A Helical Minibinder for a Response Regulator Receiver Domain

A protein surface that mixes hydrocarbon with charge poses two problems for a binder. Nonpolar side chains need a complementary shape to cover them, while polar groups need new partners for any water they lose. The target here, a response regulator receiver domain-containing protein from Pseudorhodoferax, presents such a surface across its helices and adjoining loops.

The target sequence is: MPYRTFLVEDDPLIRRQMTAMLEEVAGAQIVGIAETEEAAIEAMARIEWDVAVVDLQLRIGSGIGVARAFSERDSSQRLYVVTNHATSEVCECCRALKVDNVFDKLTELDALLDALVSKA

The starting design is a helical minibinder of 88 residues: DELIEEVIQKVILLIKMVIQIFKKAGGPLDEPKEQLDEAVEEVIEEIKRDNRGDSRDVEDLIRAVRRIRDEAFEEFIEEYRRRRRRRQ

In silico complex, binder last:
Amino acid sequence: MPYRTFLVEDDPLIRRQMTAMLEEVAGAQIVGIAETEEAAIEAMARIEWDVAVVDLQLRIGSGIGVARAFSERDSSQRLYVVTNHATSEVCECCRALKVDNVFDKLTELDALLDALVSKA
Amino acid sequence: DELIEEVIQKVILLIKMVIQIFKKAGGPLDEPKEQLDEAVEEVIEEIKRDNRGDSRDVEDLIRAVRRIRDEAFEEFIEEYRRRRRRRQ
Repeated sequence: MPYRTFLVEDDPLIRRQMTAMLEEVAGAQIVGIAETEEAAIEAMARIEWDVAVVDLQLRIGSGIGVARAFSERDSSQRLYVVTNHATSEVCECCRALKVDNVFDKLTELDALLDALVSKA
Repeated sequence: DELIEEVIQKVILLIKMVIQIFKKAGGPLDEPKEQLDEAVEEVIEEIKRDNRGDSRDVEDLIRAVRRIRDEAFEEFIEEYRRRRRRRQ
């Protein structure tokens, strides 16, 4: 069964292309999209999702805020952070918030897609 | 310079995502080229919209963006052809 996937990304071109890639390559079922921290938290609390793909840098709010809001979640839910700069400091912060993995958007798209391919 | 880097990183990311789709699909290469061209031209239109001032710097950035697109697609094509030859 495909993963019900929530995407948090505020750039319209990246959002459109990321959606296409996740659906066509990983077979993800996109169940929601949000552009801001607040909208993401509100929607993710209402919608059933298996995986969240959260851009760290948002024009309004931060992906860290989204990760913090869902650091306590069902064991079936996975939260991945994506960023252009996966520094050790970012990774340590995300680990403390129980983020399941941090992926560099420019160098680790393969790993992100592998994580989203359904294995069941 | 920081803004220029952000634009170039965005273009590179869009290109990589288009290429991921085509690696999976394995179909004819004219559709991926068309999708790539469309995505890059949308970035170019954003650049023009946001930078109505000094046209020389804008033209240089647009030229760099198109060069990155062309070079990335050619590298993908060469790798794709080389991998198919090795498997046969």

All structures and effects on binding are predicted by computation, and none comes from experiment.

The binder's first helix lies along a target helix bearing Leu13, Ile14, Gln17 and Met21, and also reaches the target loop containing Lys105 and Leu106. Its second helix adds contacts through Glu42 and Glu46. Each round mutates the current lead, meaning the best binder so far, which at first is the starting design.

Round 1 puts isoleucine in place of Leu13 in the binder's first helix, and affinity is expected to stay about the same. Leucine rests against the target's Ile14, Lys105 and Leu109. Its isomer keeps the first two and trades Leu109 for Leu106, apparently an even exchange of nonpolar contact. The starting design remains the current lead.

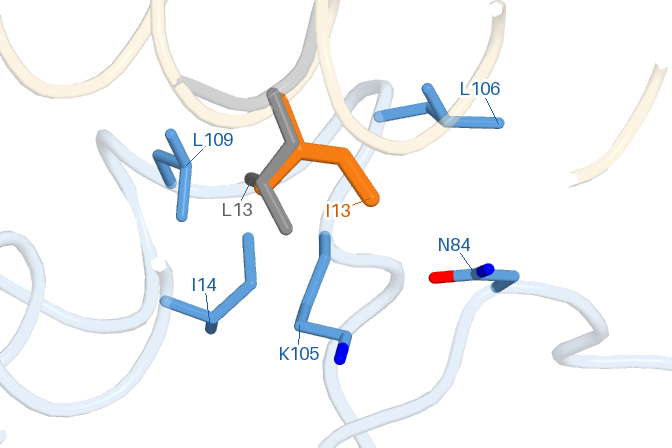
Isoleucine (orange) replaces binder Leu13 (gray), with target residues including Ile14, Lys105, Leu106 and Leu109 in blue. Throughout, dashed lines are the polar contacts of just the one model drawn; the text follows the consensus of the predictions, so the two can differ.

Round 2 combines arginine in place of Lys16 with alanine in place of Glu46. The pair is expected to reduce affinity and is dropped. Arginine preserves lysine's hydrogen bond to the backbone of target Leu106 but no longer packs against that residue, while the short alanine loses glutamate's contact with target Leu13. Either loss could be responsible.

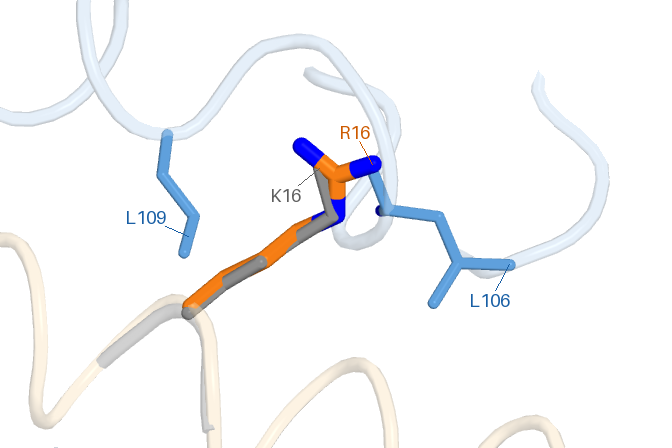
Arginine in place of binder Lys16 is shown with target Leu106 and Leu109.

In round 3, arginine in place of Ala25 is expected to enhance affinity. Alanine, far along the first helix, has no lasting contact with the target. The long, positively charged arginine forms a salt bridge with target Glu24, and probably helps by extending the interface at no cost to existing contacts. This design becomes the current lead.

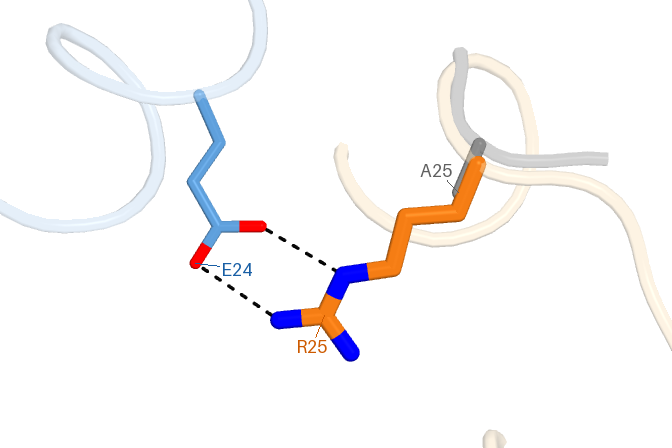
Arginine in place of binder Ala25 is shown with target Glu24.

Round 4 introduces lysine in place of Gln9 and glutamine in place of Glu42, with little change expected in affinity. In the current lead, Gln9 hydrogen-bonds to target Asn84 and touches Leu106, whereas lysine simply lies against both. The neutral Gln42 stays against target Leu13 but gives up a salt bridge to Arg16, and binder Val18 loses touch with target Gln17. The two polar links appear dispensable here, but neither mutation is kept.

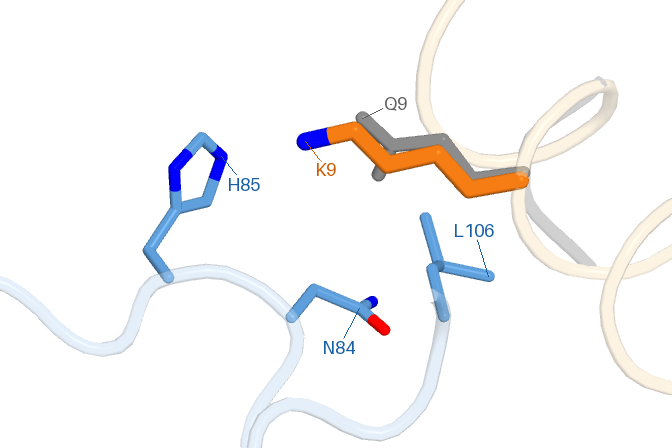
Lysine in place of binder Gln9 appears with target Asn84, His85 and Leu106.

Round 5 places glutamine at Met17 and valine at Glu46, a combination expected to reduce affinity greatly. The flexible, nonpolar methionine sits at the center of the interface, among target Ile14, Gln17, Met18 and Met21. Its replacement retains only the target's Gln17 and Met21. Valine removes a negative charge near target Asp11, but also the contact with target Leu13, and binder Val18 again parts from target Gln17. A polar amide in hydrophobic surroundings is a plausible cause, though the two mutations cannot be separated. Both are discarded.

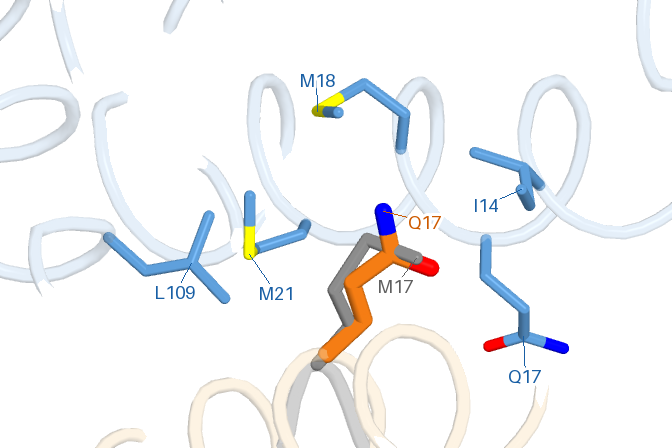
Glutamine in place of binder Met17 appears with target Ile14, Gln17, Met18 and Met21.

Round 6 tries histidine in place of Met17 and threonine in place of Ile21. These are expected to reduce affinity sharply, and the current lead stands. The original residues both cover target Met21, with Ile21 also reaching Ala20. The mutant cannot be placed reliably on the target, so its contacts are unknown, but making both neighbors more polar may undermine the hydrophobic center.

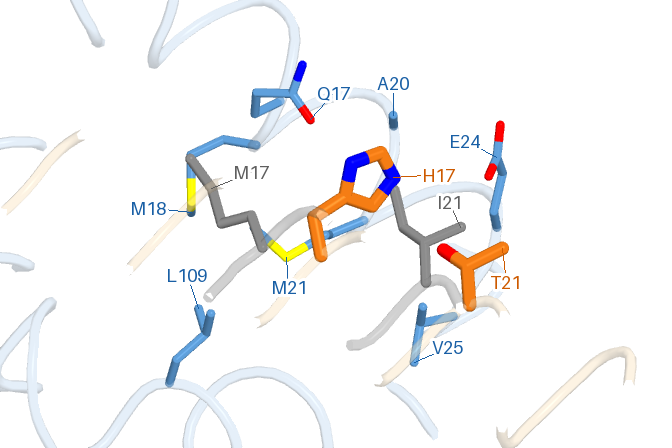
Histidine and threonine in place of binder Met17 and Ile21 are shown with target Gln17, Met18, Ala20 and Met21.

Round 7 brings histidine in place of Val18 and arginine in place of Glu31, which together are expected to enhance affinity. Valine merely touches target Gln17, while the histidine ring keeps that contact and adds a hydrogen bond. Position 31, on the second helix, has no stable target contact before or after. The new bond is the visible explanation, although the charge reversal could contribute indirectly. Both mutations enter the current lead.

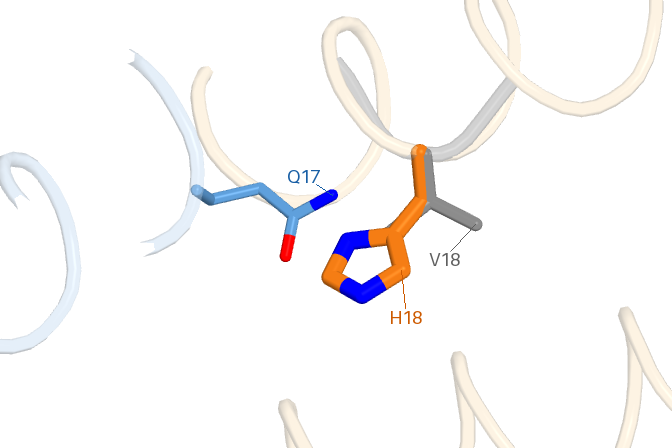
Histidine in place of binder Val18 is shown with target Gln17.

In round 8, glutamate in place of Gln9 and leucine in place of Gln20 are expected to leave affinity essentially unchanged. Glutamate preserves the hydrogen bond to target Asn84 and the contact with Leu106. Gln20, on the first helix, touches target Met21 and Leu113 and hydrogen-bonds to Asp110, whereas leucine settles against Leu109 and Leu113. Neither mutation is carried forward.

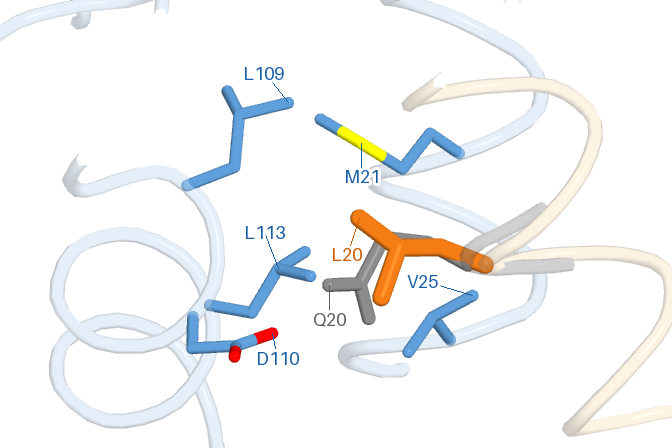
Leucine in place of binder Gln20 appears with target Met21, Leu109, Asp110 and Leu113.

Round 9 sets lysine in place of Leu14 and arginine in place of Ile21. A large reduction in affinity is expected, so the pair is dropped. Leu14 lies against target Leu13, Ile14 and Gln17, and Ile21 against target Ala20 and Met21. No dependable bound arrangement emerges for the mutant, perhaps because burying charges against this mostly nonpolar stretch is too costly.

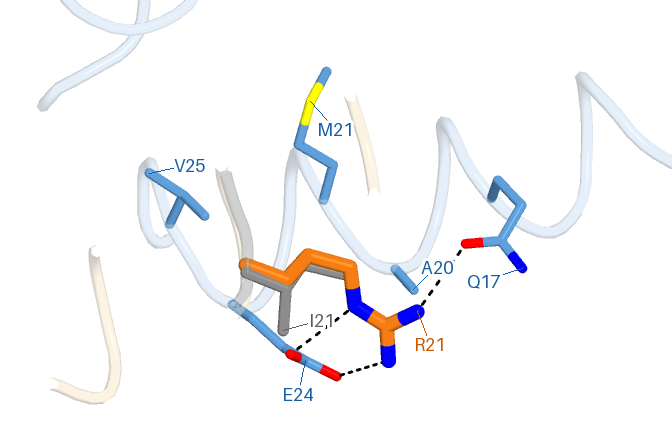
Arginine in place of binder Ile21 appears with target Gln17, Ala20, Met21 and Glu24.

Round 10 tests leucine in place of Gln20 alone, and expected affinity holds about level. Contacts with target Met21 and Asp110 again give way to one with Leu109, while Leu113 stays covered. New hydrophobic packing may offset the lost hydrogen bond. The current lead keeps glutamine.

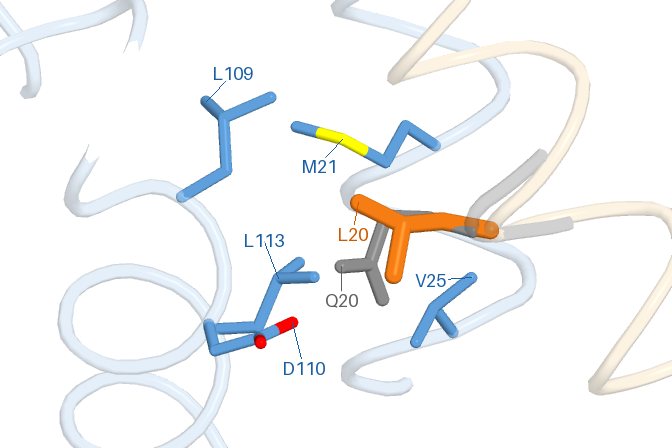
Leucine in place of binder Gln20 is shown with target Met21, Leu109, Asp110 and Leu113.

In round 11, glutamate in place of Gln9 is expected to have little effect on affinity. The two side chains are similar in shape, and each hydrogen-bonds to target Asn84 and leans on Leu106. The added charge finds no salt-bridge partner, and the mutation is not retained.

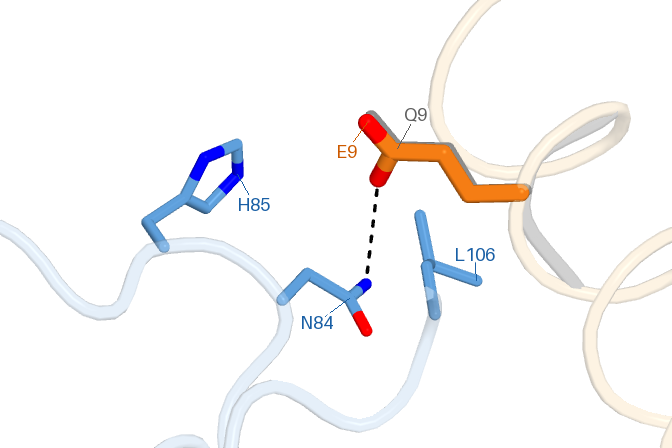
Glutamate in place of binder Gln9 is shown with target Asn84, His85 and Leu106.

Round 12 pairs glutamine in place of Ile21 with lysine in place of Arg25. This is expected to reduce affinity and is set aside. Glutamine still touches target Ala20 and Met21 and adds hydrogen bonds to Gln17 and Glu24, while lysine maintains the salt bridge to Glu24. The contacts alone do not explain the decline. Possibly the new bonds fail to repay the cost of stripping water from the amide, or lysine is a poorer partner than arginine.

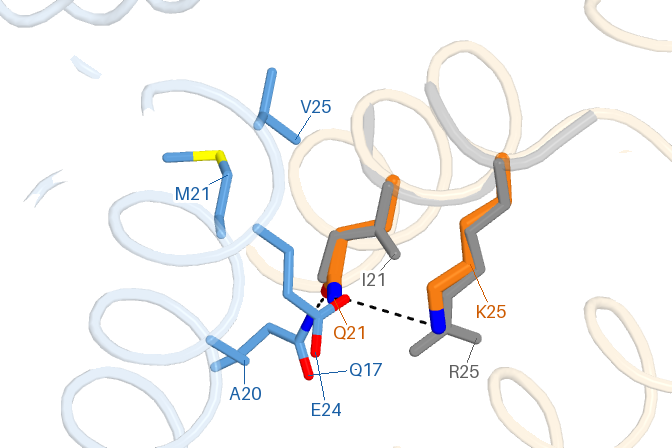
Glutamine and lysine in place of binder Ile21 and Arg25 appear with target Gln17, Ala20, Met21 and Glu24.

Round 13 joins leucine in place of Gln20 to alanine in place of Val58, with no appreciable change expected in affinity. Leucine meets target Leu109 and Leu113 as before. Position 58, on the third helix, has no persistent target contact in either form and seems to tolerate a smaller side chain. The current lead is unchanged.

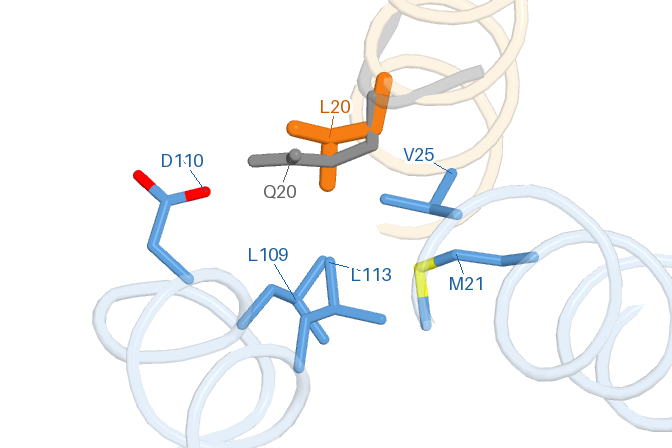
Leucine in place of binder Gln20 is drawn with target Met21, Leu109, Asp110 and Leu113.

In round 14, tryptophan in place of Lys10 and isoleucine in place of binder Leu13 are expected to reduce affinity markedly. Lysine lies along target Asp11, Leu13 and Ile14 and forms a salt bridge with Asp11. Tryptophan touches the same residues but offers Asp11 only a hydrogen bond, and isoleucine again trades target Leu109 for Leu106. Elsewhere, binder Met17 shifts from target Ile14 to Leu109, Gln9 loses its bond to target Asn84, and Lys16 its packing against target Leu106. Since isoleucine alone is neutral in round 1, the bulky, uncharged tryptophan is the likelier cause. Neither is kept.

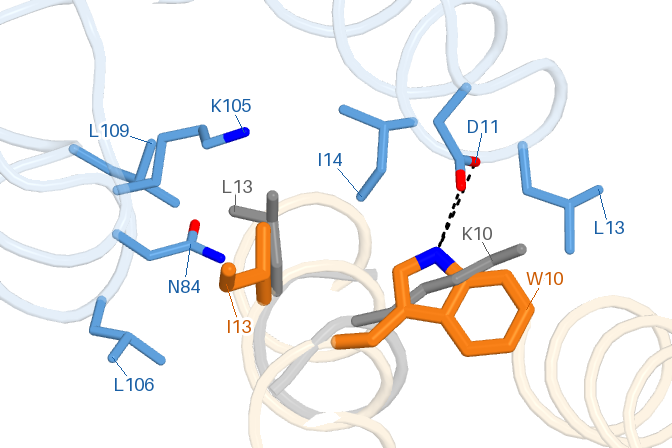
Tryptophan and isoleucine in place of binder Lys10 and Leu13 are shown with target Asp11, Leu13, Ile14, Leu106 and Leu109.

Round 15 puts alanine in place of Val40, on the second helix. The mutation is expected to reduce affinity greatly and is discarded. Neither residue makes a stable contact with the target, so the interface offers no explanation. Valine may instead support the packing that holds the binder's helices in position.

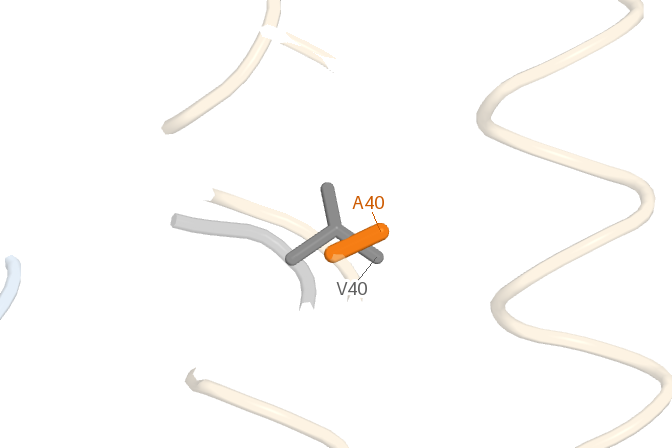
Alanine in place of binder Val40 is shown with no target residue near enough to draw.

Round 16 introduces proline in place of binder Leu13 and threonine in place of Lys24. Affinity is expected to fall steeply, and the current lead stands. Threonine keeps lysine's contact with target Val25. Proline touches target Lys105 and Leu106 but loses Ile14 and Leu109. Binder Gln9 and Lys16 also stop packing against target Leu106, and the bond to Asn84 disappears. Proline lacks the backbone hydrogen that a helix uses for bonding, so distortion of the first helix is a reasonable inference.

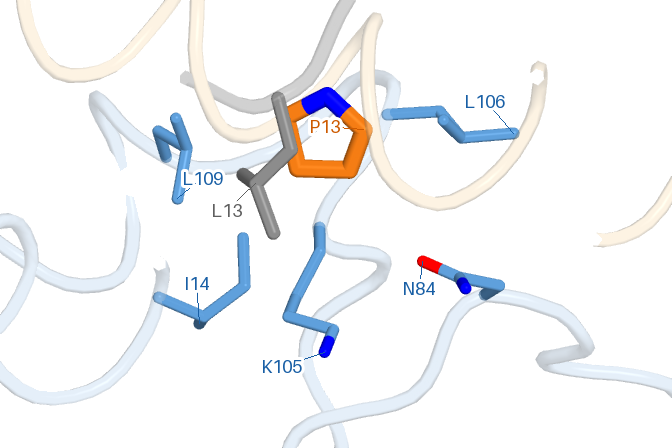
Proline in place of binder Leu13 appears with target Ile14, Lys105, Leu106 and Leu109.

In round 17, valine in place of Ile21 and tyrosine in place of Glu46 are expected to reduce affinity severely. Valine, one carbon smaller, reaches target Met21 but no longer Ala20, and tyrosine does not maintain glutamate's contact with target Leu13. Poorer coverage at either place could account for the result, and both mutations are dropped.

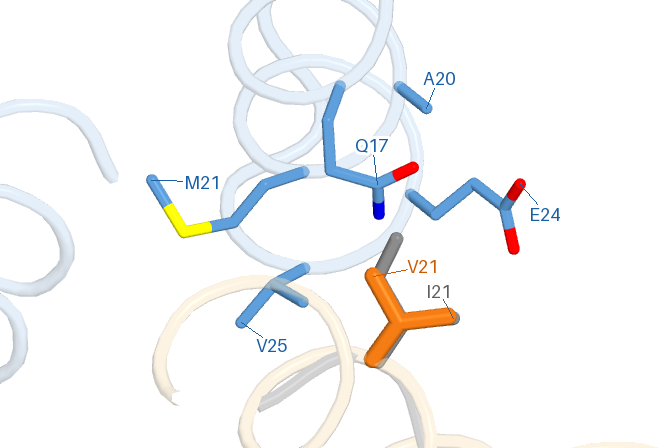
Valine in place of binder Ile21 is shown with target Gln17, Ala20 and Met21.

Round 18 tries methionine in place of Gln9 and arginine in place of Lys16. Expected affinity is much the same, so neither is adopted. Methionine touches target Asn84 and Leu106 without glutamine's hydrogen bond. Arginine here preserves both the backbone hydrogen bond and the packing at target Leu106. This tolerance hints that losing Glu46 matters in round 2, although arginine packs differently there.

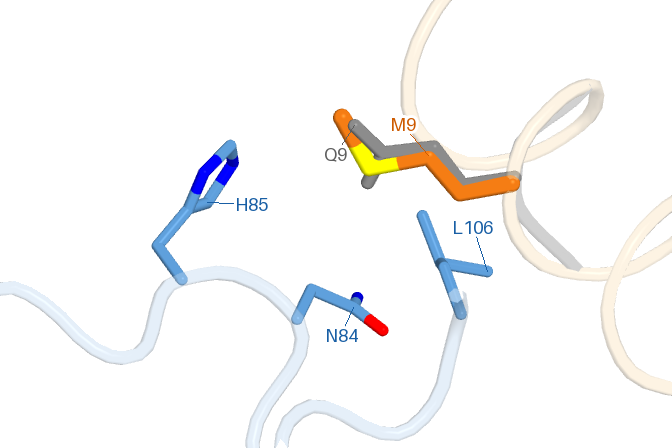
Methionine in place of binder Gln9 appears with target Asn84, His85 and Leu106.

The best design is the lead from round 7, with histidine in place of Val18 and arginine in place of both Ala25 and Glu31. Together these mutations are expected to enhance affinity greatly over the starting design, and the interface is predicted with confidence.

Its sequence is: DELIEEVIQKVILLIKMHIQIFKKRGGPLDRPKEQLDEAVEEVIEEIKRDNRGDSRDVEDLIRAVRRIRDEAFEEFIEEYRRRRRRRQ

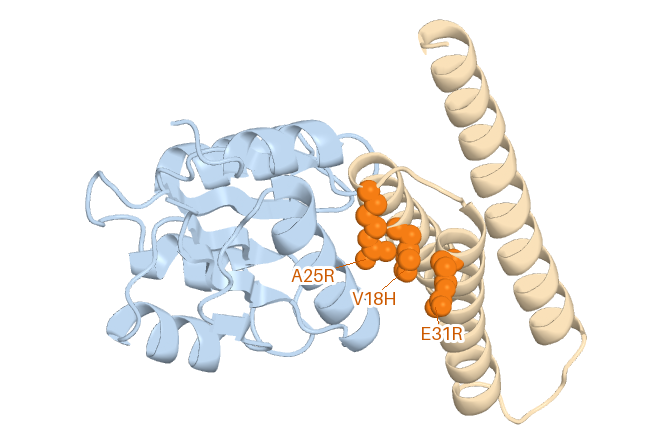
The whole final complex shows the target in pale blue and the binder in pale orange, with side chains that differ from the start as orange spheres.

For this target, the predictions favor a binder helix with a nonpolar center: Leu13, Leu14, Met17 and Ile21, covering the target surface around Ile14, Met18, Ala20 and Met21. Binder Ile12 and Lys16 hold the target loop at Leu106. Around this center, the favored binder residues are polar and matched to target partners, with Lys10 facing Asp11, His18 facing Gln17 and Arg25 facing Glu24. The predicted gain from Arg25 is seen in isolation, whereas His18 shares its credit with Arg31. Binder positions 9 and 20 accept polar or nonpolar side chains, position 13 accepts isoleucine, and position 16 can accommodate arginine.

The predictions disfavor designs with polar or charged residues in the nonpolar center, a smaller side chain at binder position 21, tryptophan at 10, proline within the first helix or a replacement for Glu46, though each of these lessons rests on paired mutations. They also favor keeping binder Val40, which appears to matter despite having no steady contact with the target.